The target was the ATP-dependent Clp protease adaptor ClpS from Planctomycetota.

Target sequence: MSDNAQKGSQQVDTRTEVAVATAPAPEQVEPRHLPQYRVILHNDDNNTFEHVILTIIQLTTLNETDAVQRTIEAHETGCALLLVTHKERAELYVEQFQSASLTVTIEPVE

Starting minibinder sequence: SIDEMMKYLREKLRELQRIVSSGDADEVLRLFREVLRLIEEIKRMPGISEEIRRQVERAERVVMSLMRKVLKGSRWGQ

Modelled complex:
């Protein structure tokens, strides 16, 4: 918490809702004690390699090389891990990929 | 050694370039993944020189250019 509020330094905690809206906030750093979820892409017979690669680049922070690797891995093995994040973001990925006609599942890390 | 890994990388890149137009698609994809895995391995080595890093990054760009051509319009399913 930075300058005003309540927790470790005090006066810190009241700004979580506002700070999330206005600052490059806690979501840039995922705390270890929040449950982590794997975001897993599944192969299908309906899409082109190009569509999958571009969708990964558009929706995630993976660069082209990483997106291509994940796309080929899913082609060869049936699925590929895209990333690990907290539950709410992982659930959003499921919806975002579904809107692009791709199947993503999530599972808790532990 | 790094010199042996770089020699192997160059050999595999040449092989990829040779088969990309006429090879079996699954073989091309397997080789592509092998080459990218090797590139990642070299990048993870501590203390690689800037010259080696530049060579590896150039190889990565060549591989990605070839891969884009191979995958254009290709269906994803097995």
């Amino acid at each position: 918490m930075s300058d005003n509020a309540q927790k470790g330094s005090q006066q810190v905690d009241t700004r979580t809702e506002v700070a999330v809206a206005t600052a490059p906030a806690p979501e840039q750093v995922e705390p270890r004690h929040l449950p982590q979820y794997r975001v897993i892409l599944h192969n299908d017979d309906n899409n082109t390699f190009e569509h999958v690669i571009l969708t990964i680049i558009q929706l995630t922070t993976l660069n082209e090389t990483d997106a291509v690797q994940r796309t080929i891995e899913a082609h060869e093995t049936g699925c590929a891990l895209l990333l690990v994040t907290h539950k709410e973001r992982a659930e959003l990925y499921v919806e975002q990929f579904q809107s692009a006609s791709l199947t993503v599942t999530i599972e808790p890390v532990e | 050694s790094i010199d042996e890994m770089m020699k192997y990388l160059r050999e595999k890149l040449r092989e990829l370039q040779r088969i990309v137009s006429s090879g079996d698609a699954d073989e091309v994809l397997r080789l592509f993944r092998e080459v990218l895995r090797l590139i990642e391995e070299i990048k993870r080595m501590p203390g690689i020189s800037e010259e080696i890093r530049r060579q590896v990054e150039r190889a990565e760009r060549v591989v990605m250019s070839l891969m884009r051509k191979v995958l254009k319009g290709s269906r994803w399913g097995q």

All structures were predicted, and computation rather than experiment decided whether a mutation strengthened binding, weakened it or left it alone.

## Design 1: positions 75 and 76

The starting binder, the first template, was mutated from R to I at position 75 and W to L at position 76. Computed binding went down sharply. In the template's terminal loop, R75 hydrogen-bonded to the backbone of target D45. Binder W76 filled a pocket lined by target L41, F49, V52, T71, H75, L102 and others, with hydrogen bonds to N43, N47, T71 and H75. The mutant had no reliable pose, plausibly because leucine lacks the breadth and ring NH of tryptophan, although both mutations may have contributed.

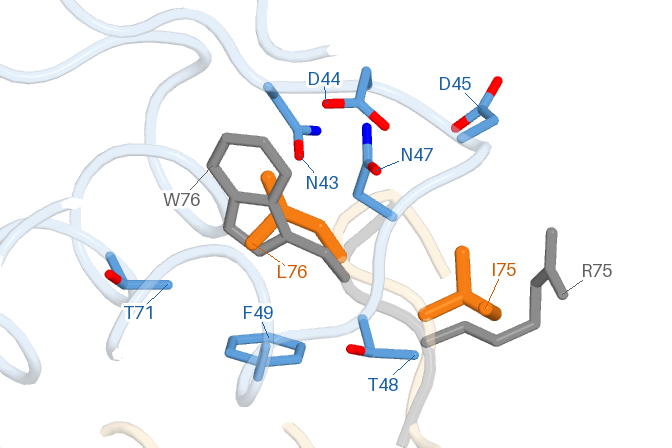
R to I at position 75 and W to L at position 76 are shown near target N43, D45, F49 and T71, with old side chains gray, new ones orange and target residues blue. Here and below, any dashes link polar atoms that lie close in one sampled model; the discussion ignores those that don't recur across predictions.

## Design 2: positions 33 and 71

Mutating R to A at position 33 and L to Y at position 71 gave a design inferior by the score. From the binder's second helix, R33 had formed a salt bridge with target E76 and rested against I72 and E73; alanine reached only I72. In the third helix, Y71 lay against target F49 as leucine had, but binder W76 lost its hydrogen bond to target T71. The missing charge pair was one likely cost.

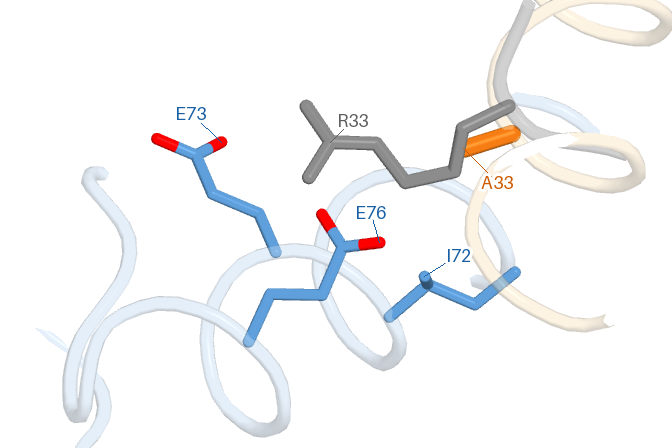
R to A at position 33 is shown with target I72, E73 and E76.

## Design 3: positions 37 and 73

With R to A at position 37 and G to P at position 73, computed binding went down. Both arginine and alanine at 37 only grazed target Q69. Binder G73 had brushed target T48 and E50, while proline made no lasting contact. Such marginal contacts explained little, though proline may have restricted the loop leading to binder W76.

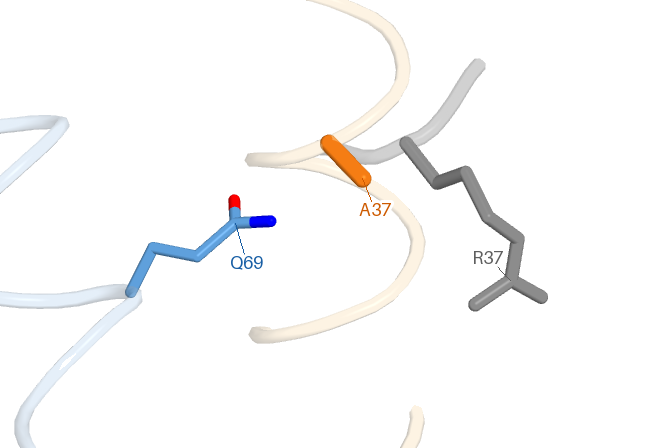
R to A at position 37 is shown with target Q69.

## Design 4: positions 29 and 33

This design combined L to M at position 29 with R to A at position 33, and it was inferior by the score. Binder L29 had leaned on target I72, and the longer methionine also reached F49 and H75. Alanine again gave up the salt bridge to target E76. The wider packing apparently did not make up for it.

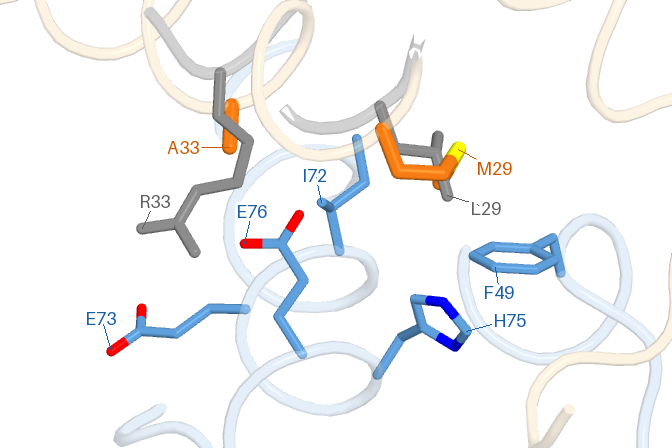
L to M at position 29 and R to A at position 33 are shown with target F49, I72, H75 and E76.

## Design 5: positions 76 and 78

Computed binding went down after W to I at position 76 and Q to N at position 78. Isoleucine kept the backbone hydrogen bonds to target N47 and H75 and still met F49 and V52. However, it no longer reached L41 or L102, and the hydrogen bonds to N43 and T71 disappeared. Binder residue 78 made only glancing contact in either form, so an underfilled pocket was the likelier cause.

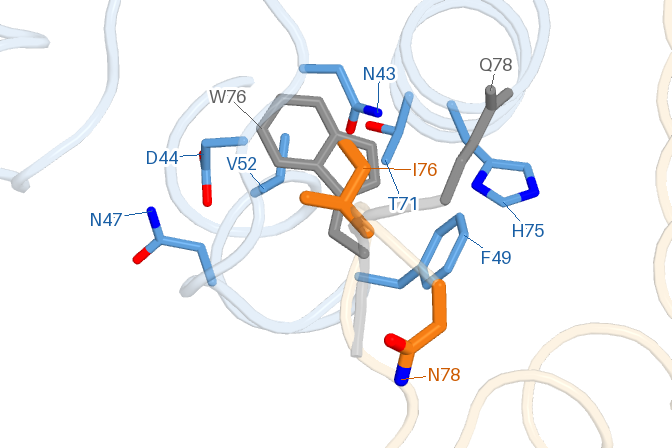
W to I at position 76 and Q to N at position 78 are shown with target N43, N47, F49, V52, T71 and H75.

## Design 6: positions 60 and 71

The mutations E to Q at position 60 and L to S at position 71 proved inferior by the score. Binder Q60 preserved glutamate's hydrogen bond to target T65 but not its packing there. Binder S71 still met target F49 and added packing and a backbone hydrogen bond with E50, while binder S74 lost its packing against F49. These mixed changes offered no clear explanation, though serine supplies much less nonpolar surface than leucine.

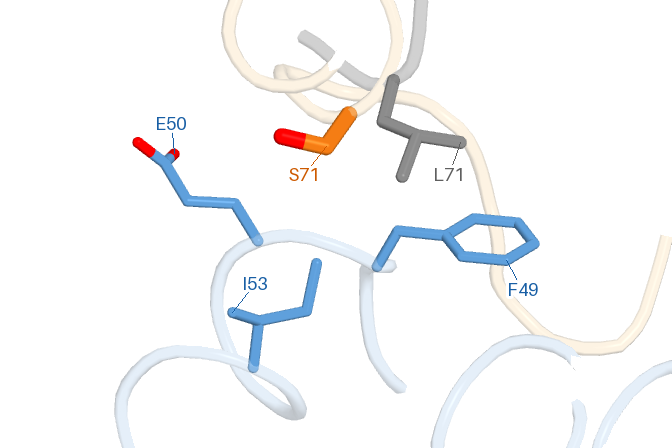
L to S at position 71 is shown with target F49, E50 and I53.

## Design 7: positions 77 and 78

When the binder's tail was mutated from G to H at position 77 and Q to S at position 78, computed binding went down steeply. G77 had made a backbone hydrogen bond with target D44; histidine lost it and lay against D45 instead. Binder residue 78 remained peripheral. Glycine can adopt backbone angles that strain other residues, which may have been what allowed that bond.

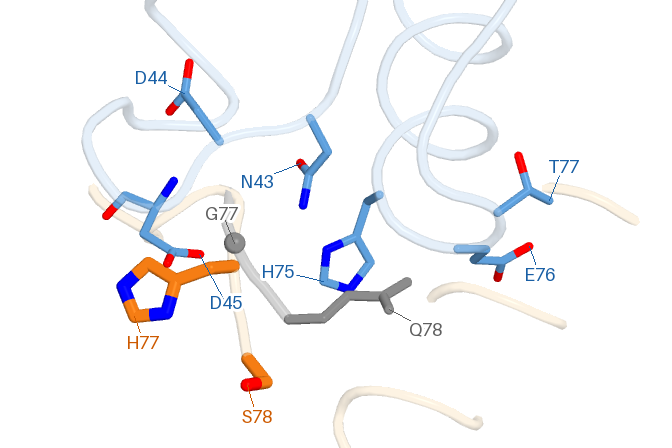
G to H at position 77 and Q to S at position 78 are shown with target N43, D44, D45 and H75.

## Design 8: positions 68 and 74

With R to Y at position 68 and S to V at position 74, computed binding stayed about level, and the template was retained. Binder Y68 replaced arginine's salt bridge to target E64 with a hydrogen bond and packing. Binder V74 kept serine's packing and backbone hydrogen bond with target F49, a bond that needs no particular side chain. Binder W76 traded hydrogen bonds to target N43 and T71 for one to D44, and gains and losses seemingly balanced.

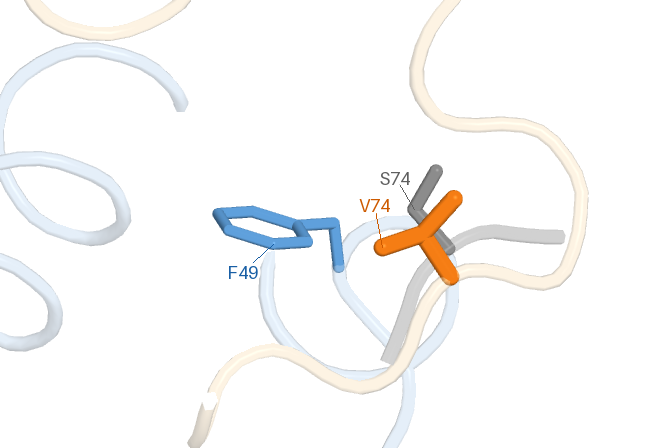
S to V at position 74 is shown with target F49.

## Design 9: positions 64 and 78

The design carrying M to F at position 64 and Q to E at position 78 was far inferior by the score. In the third helix, binder M64 had rested on target E64, T65 and V68; phenylalanine missed V68. Binder E78 only skimmed target H75. A rigid ring may have fitted poorly between the helices, and the added negative charge may have been unwelcome near target D44 and D45.

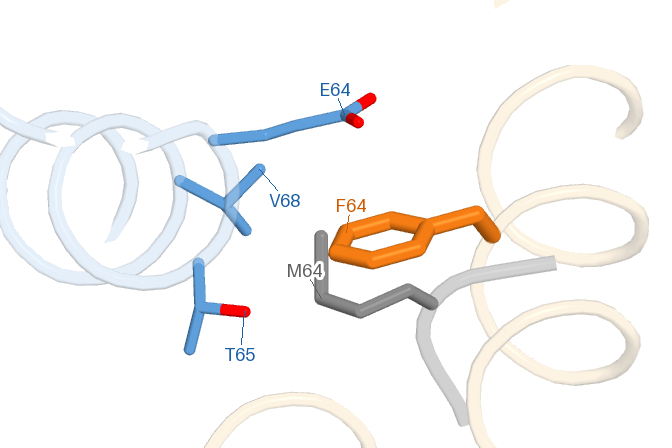
M to F at position 64 is shown with target E64, T65 and V68.

## Design 10: positions 64 and 78

Mutating M to V at position 64 and Q to N at position 78 made computed binding go up, and both mutations entered the template. Valine, like phenylalanine, touched target E64 and T65 without V68, so losing that contact was not necessarily harmful. Binder R68 gained packing on target V68 and a second salt bridge, to E50, while binder L71 reached target I72. The compact valine may have let the helix settle closer, but a contribution from the lightly touching binder N78 could not be excluded.

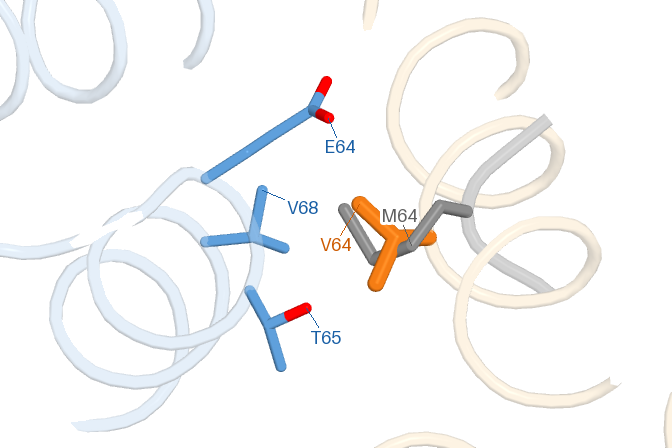
M to V at position 64 is shown with target E64, T65 and V68.

## Design 11: positions 64 and 78

The new template was mutated from V to D at position 64 and N to Q at position 78. Computed binding went down sharply, and no dependable pose emerged. Because glutamine restored the original residue, this design differed from the starting binder only at position 64, which implicated the aspartate. It probably placed a negative charge against target E64, where valine had offered nonpolar packing.

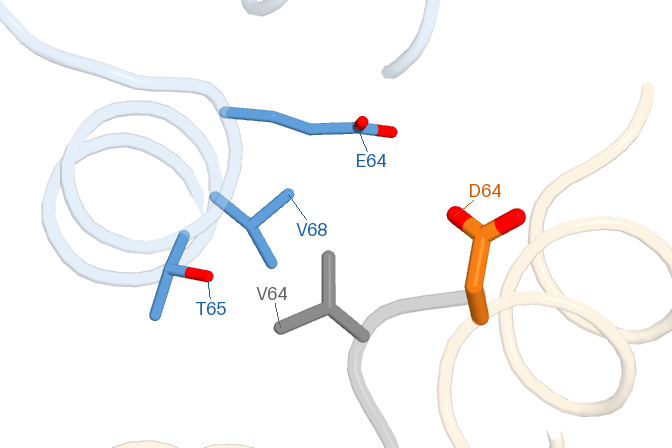
V to D at position 64 is shown with target E64, T65 and V68.

## Design 12: positions 36 and 60

Pairing L to I at position 36 with E to Y at position 60 gave a much inferior design by the score. Binder L36 had packed against target T65 and Q69, whereas isoleucine scarcely reached Q69. Binder Y60 packed on both, but hydrogen-bonded to target D66 instead of T65. Binder F32 and R33 also lost packing on target V68 and I72, respectively, suggesting that the second helix sat less snugly.

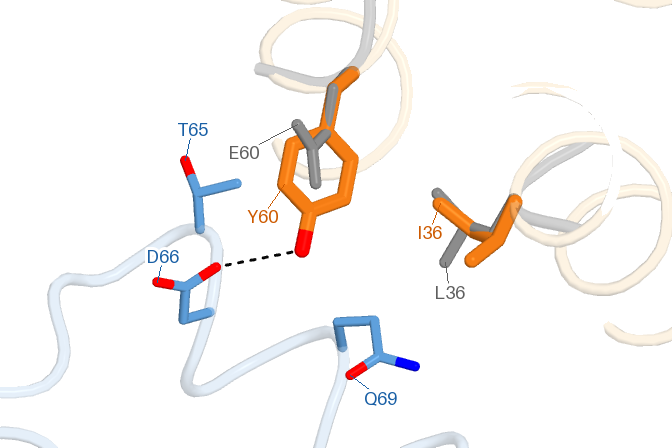
L to I at position 36 and E to Y at position 60 are shown with target T65, D66 and Q69, with the old binder overlaid on the new pose.

## Design 13: positions 68 and 77

After R to Y at position 68 and G to V at position 77, computed binding went far down. No trustworthy pose remained to compare with binder R68's salt bridges to target E50 and E64, or G77's backbone bond to target D44. Tyrosine had been tolerated in design 8, which cast suspicion on the branched valine replacing a flexible glycine. However, arginine had since gained contacts and may have become harder to replace.

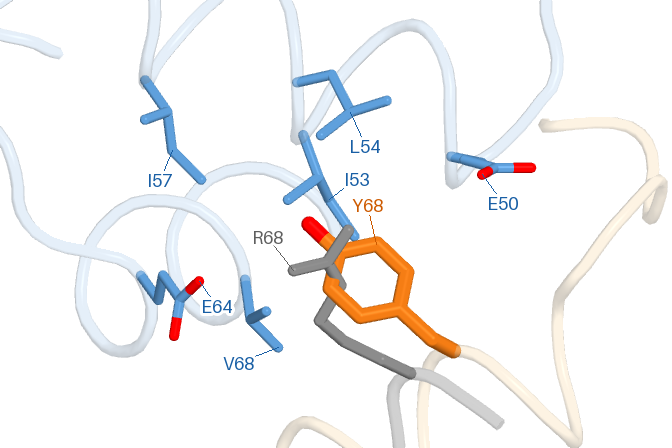
R to Y at position 68 is shown with target E50, I53, E64 and V68.

## Design 14: positions 71 and 76

The combination of L to K at position 71 and W to V at position 76 was markedly inferior by the score. Binder L71 had covered target F49 and I72, but lysine only grazed F49. Binder V76 left the pocket and merely brushed target D45, and the pose shifted. A charge at a nonpolar patch and an undersized anchor could each have contributed.

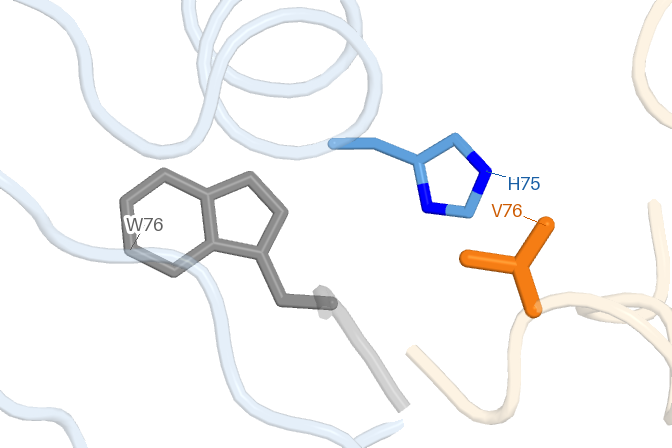
W to V at position 76 is shown with target H75, with the old binder overlaid on the new pose.

## Design 15: positions 75 and 76

Computed binding went down heavily with R to P at position 75 and W to L at position 76. Binder residue 75 touched the target only lightly before and after. Leucine kept the backbone bonds to target N47 and H75, but lost tryptophan's packing on L41, V52 and L102 and its hydrogen bonds to N43 and T71. Holding the backbone in place seemed insufficient without the large ring, though proline may have added strain.

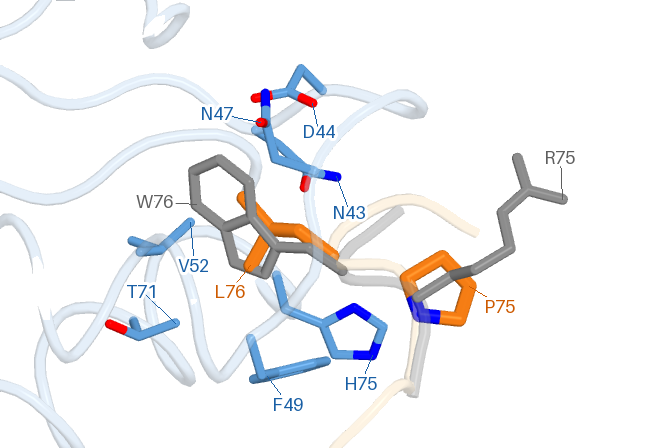
R to P at position 75 and W to L at position 76 are shown with target N43, N47, F49, V52, T71 and H75.

## Design 16: positions 33 and 71

A design with R to K at position 33 and L to P at position 71 was far inferior by the score and lacked a credible pose. Lysine preserved the charge that binder R33 had presented to target E76. Proline was the stronger suspect, since it cannot donate a helical backbone hydrogen bond and replaced the leucine covering target F49 and I72.

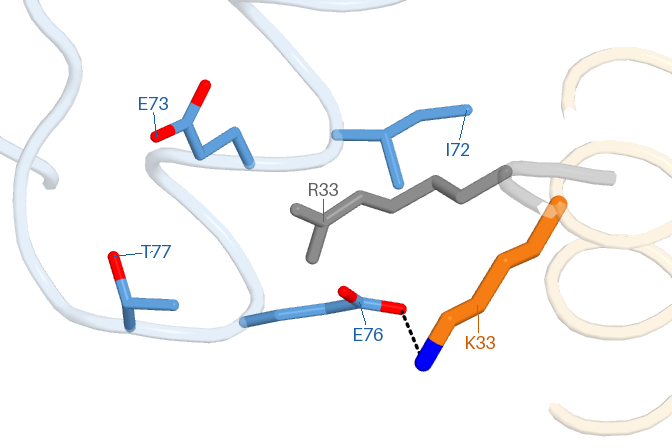
R to K at position 33 is shown with target I72, E73 and E76.

## Design 17: positions 29 and 32

The second helix received L to Y at position 29 and F to L at position 32, and computed binding went down greatly. Binder Y29 lay against target F49 and H75 rather than I72. Binder F32 had spanned target V68 and I72, while leucine reached only I72. Nearby contacts rearranged too, suggesting that moving the aromatic bulk disturbed the fit between the helices.

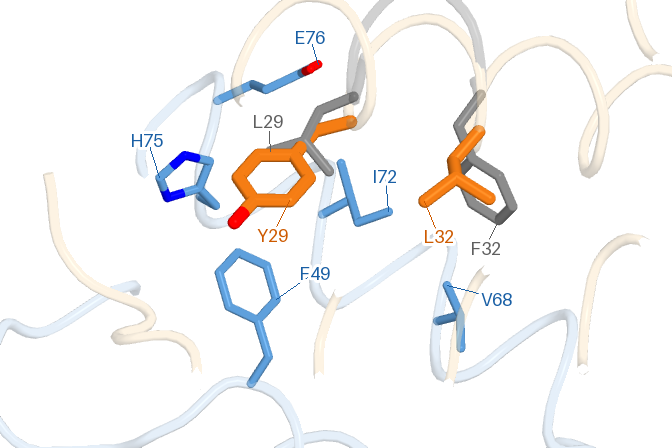
L to Y at position 29 and F to L at position 32 are shown with target F49, V68, I72 and H75.

## Design 18: positions 29 and 33

With L to I at position 29 and R to K at position 33, the design was superior by the score and became the template. Binder I29 only skimmed target I72, H75 and E76, where leucine had packed on I72. Binder K33 kept the salt bridge to target E76 but shed arginine's packing on I72 and E73. The contacts did not explain the gain, and neither mutation could be credited alone. The result did suggest that proline had been the problem in design 16.

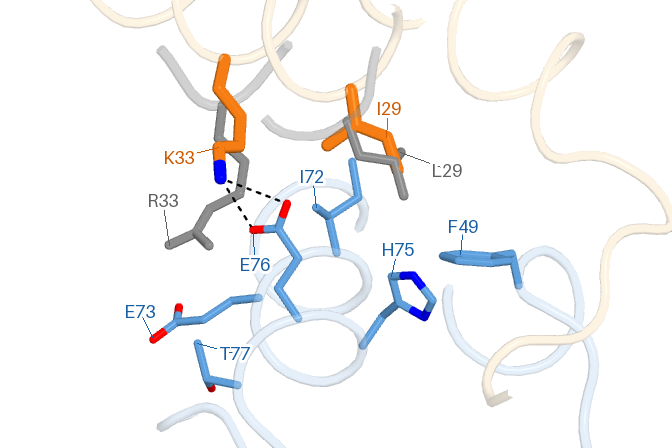
L to I at position 29 and R to K at position 33 are shown with target I72, E73, H75 and E76.

## What the predictions favored

Design 18 was the best overall, with a confidently predicted interface and computed binding far above that of the starting binder. It carried L to I at position 29, R to K at position 33, M to V at position 64 and Q to N at position 78.

Final sequence: SIDEMMKYLREKLRELQRIVSSGDADEVIRLFKEVLRLIEEIKRMPGISEEIRRQVERAERVVVSLMRKVLKGSRWGN

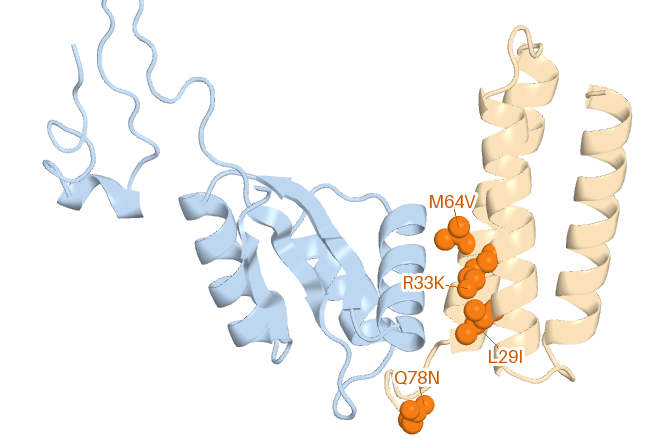
The final complex is shown with the target pale blue, the binder pale orange and the side chains that differ from the start as orange spheres.

The predictions favored a binder loop with W76 filling the target's pocket and G77 beside it, secured by backbone hydrogen bonds to target D44, N47 and F49. On the binder's helices, they favored nonpolar F32, L36 and L71 against target T65, V68, Q69, I72 and F49, and a compact nonpolar residue at position 64. Around this packing, they favored binder K33 opposite target E76, binder R68 between target E50 and E64, and binder E60 hydrogen-bonded to target T65.

Most mutations were tested in pairs, so individual preferences remained inferences. The predictions argued against smaller aliphatic residues at binder position 76, larger residues at 77, alanine at 33, aspartate or phenylalanine at 64, and proline or lysine at 71.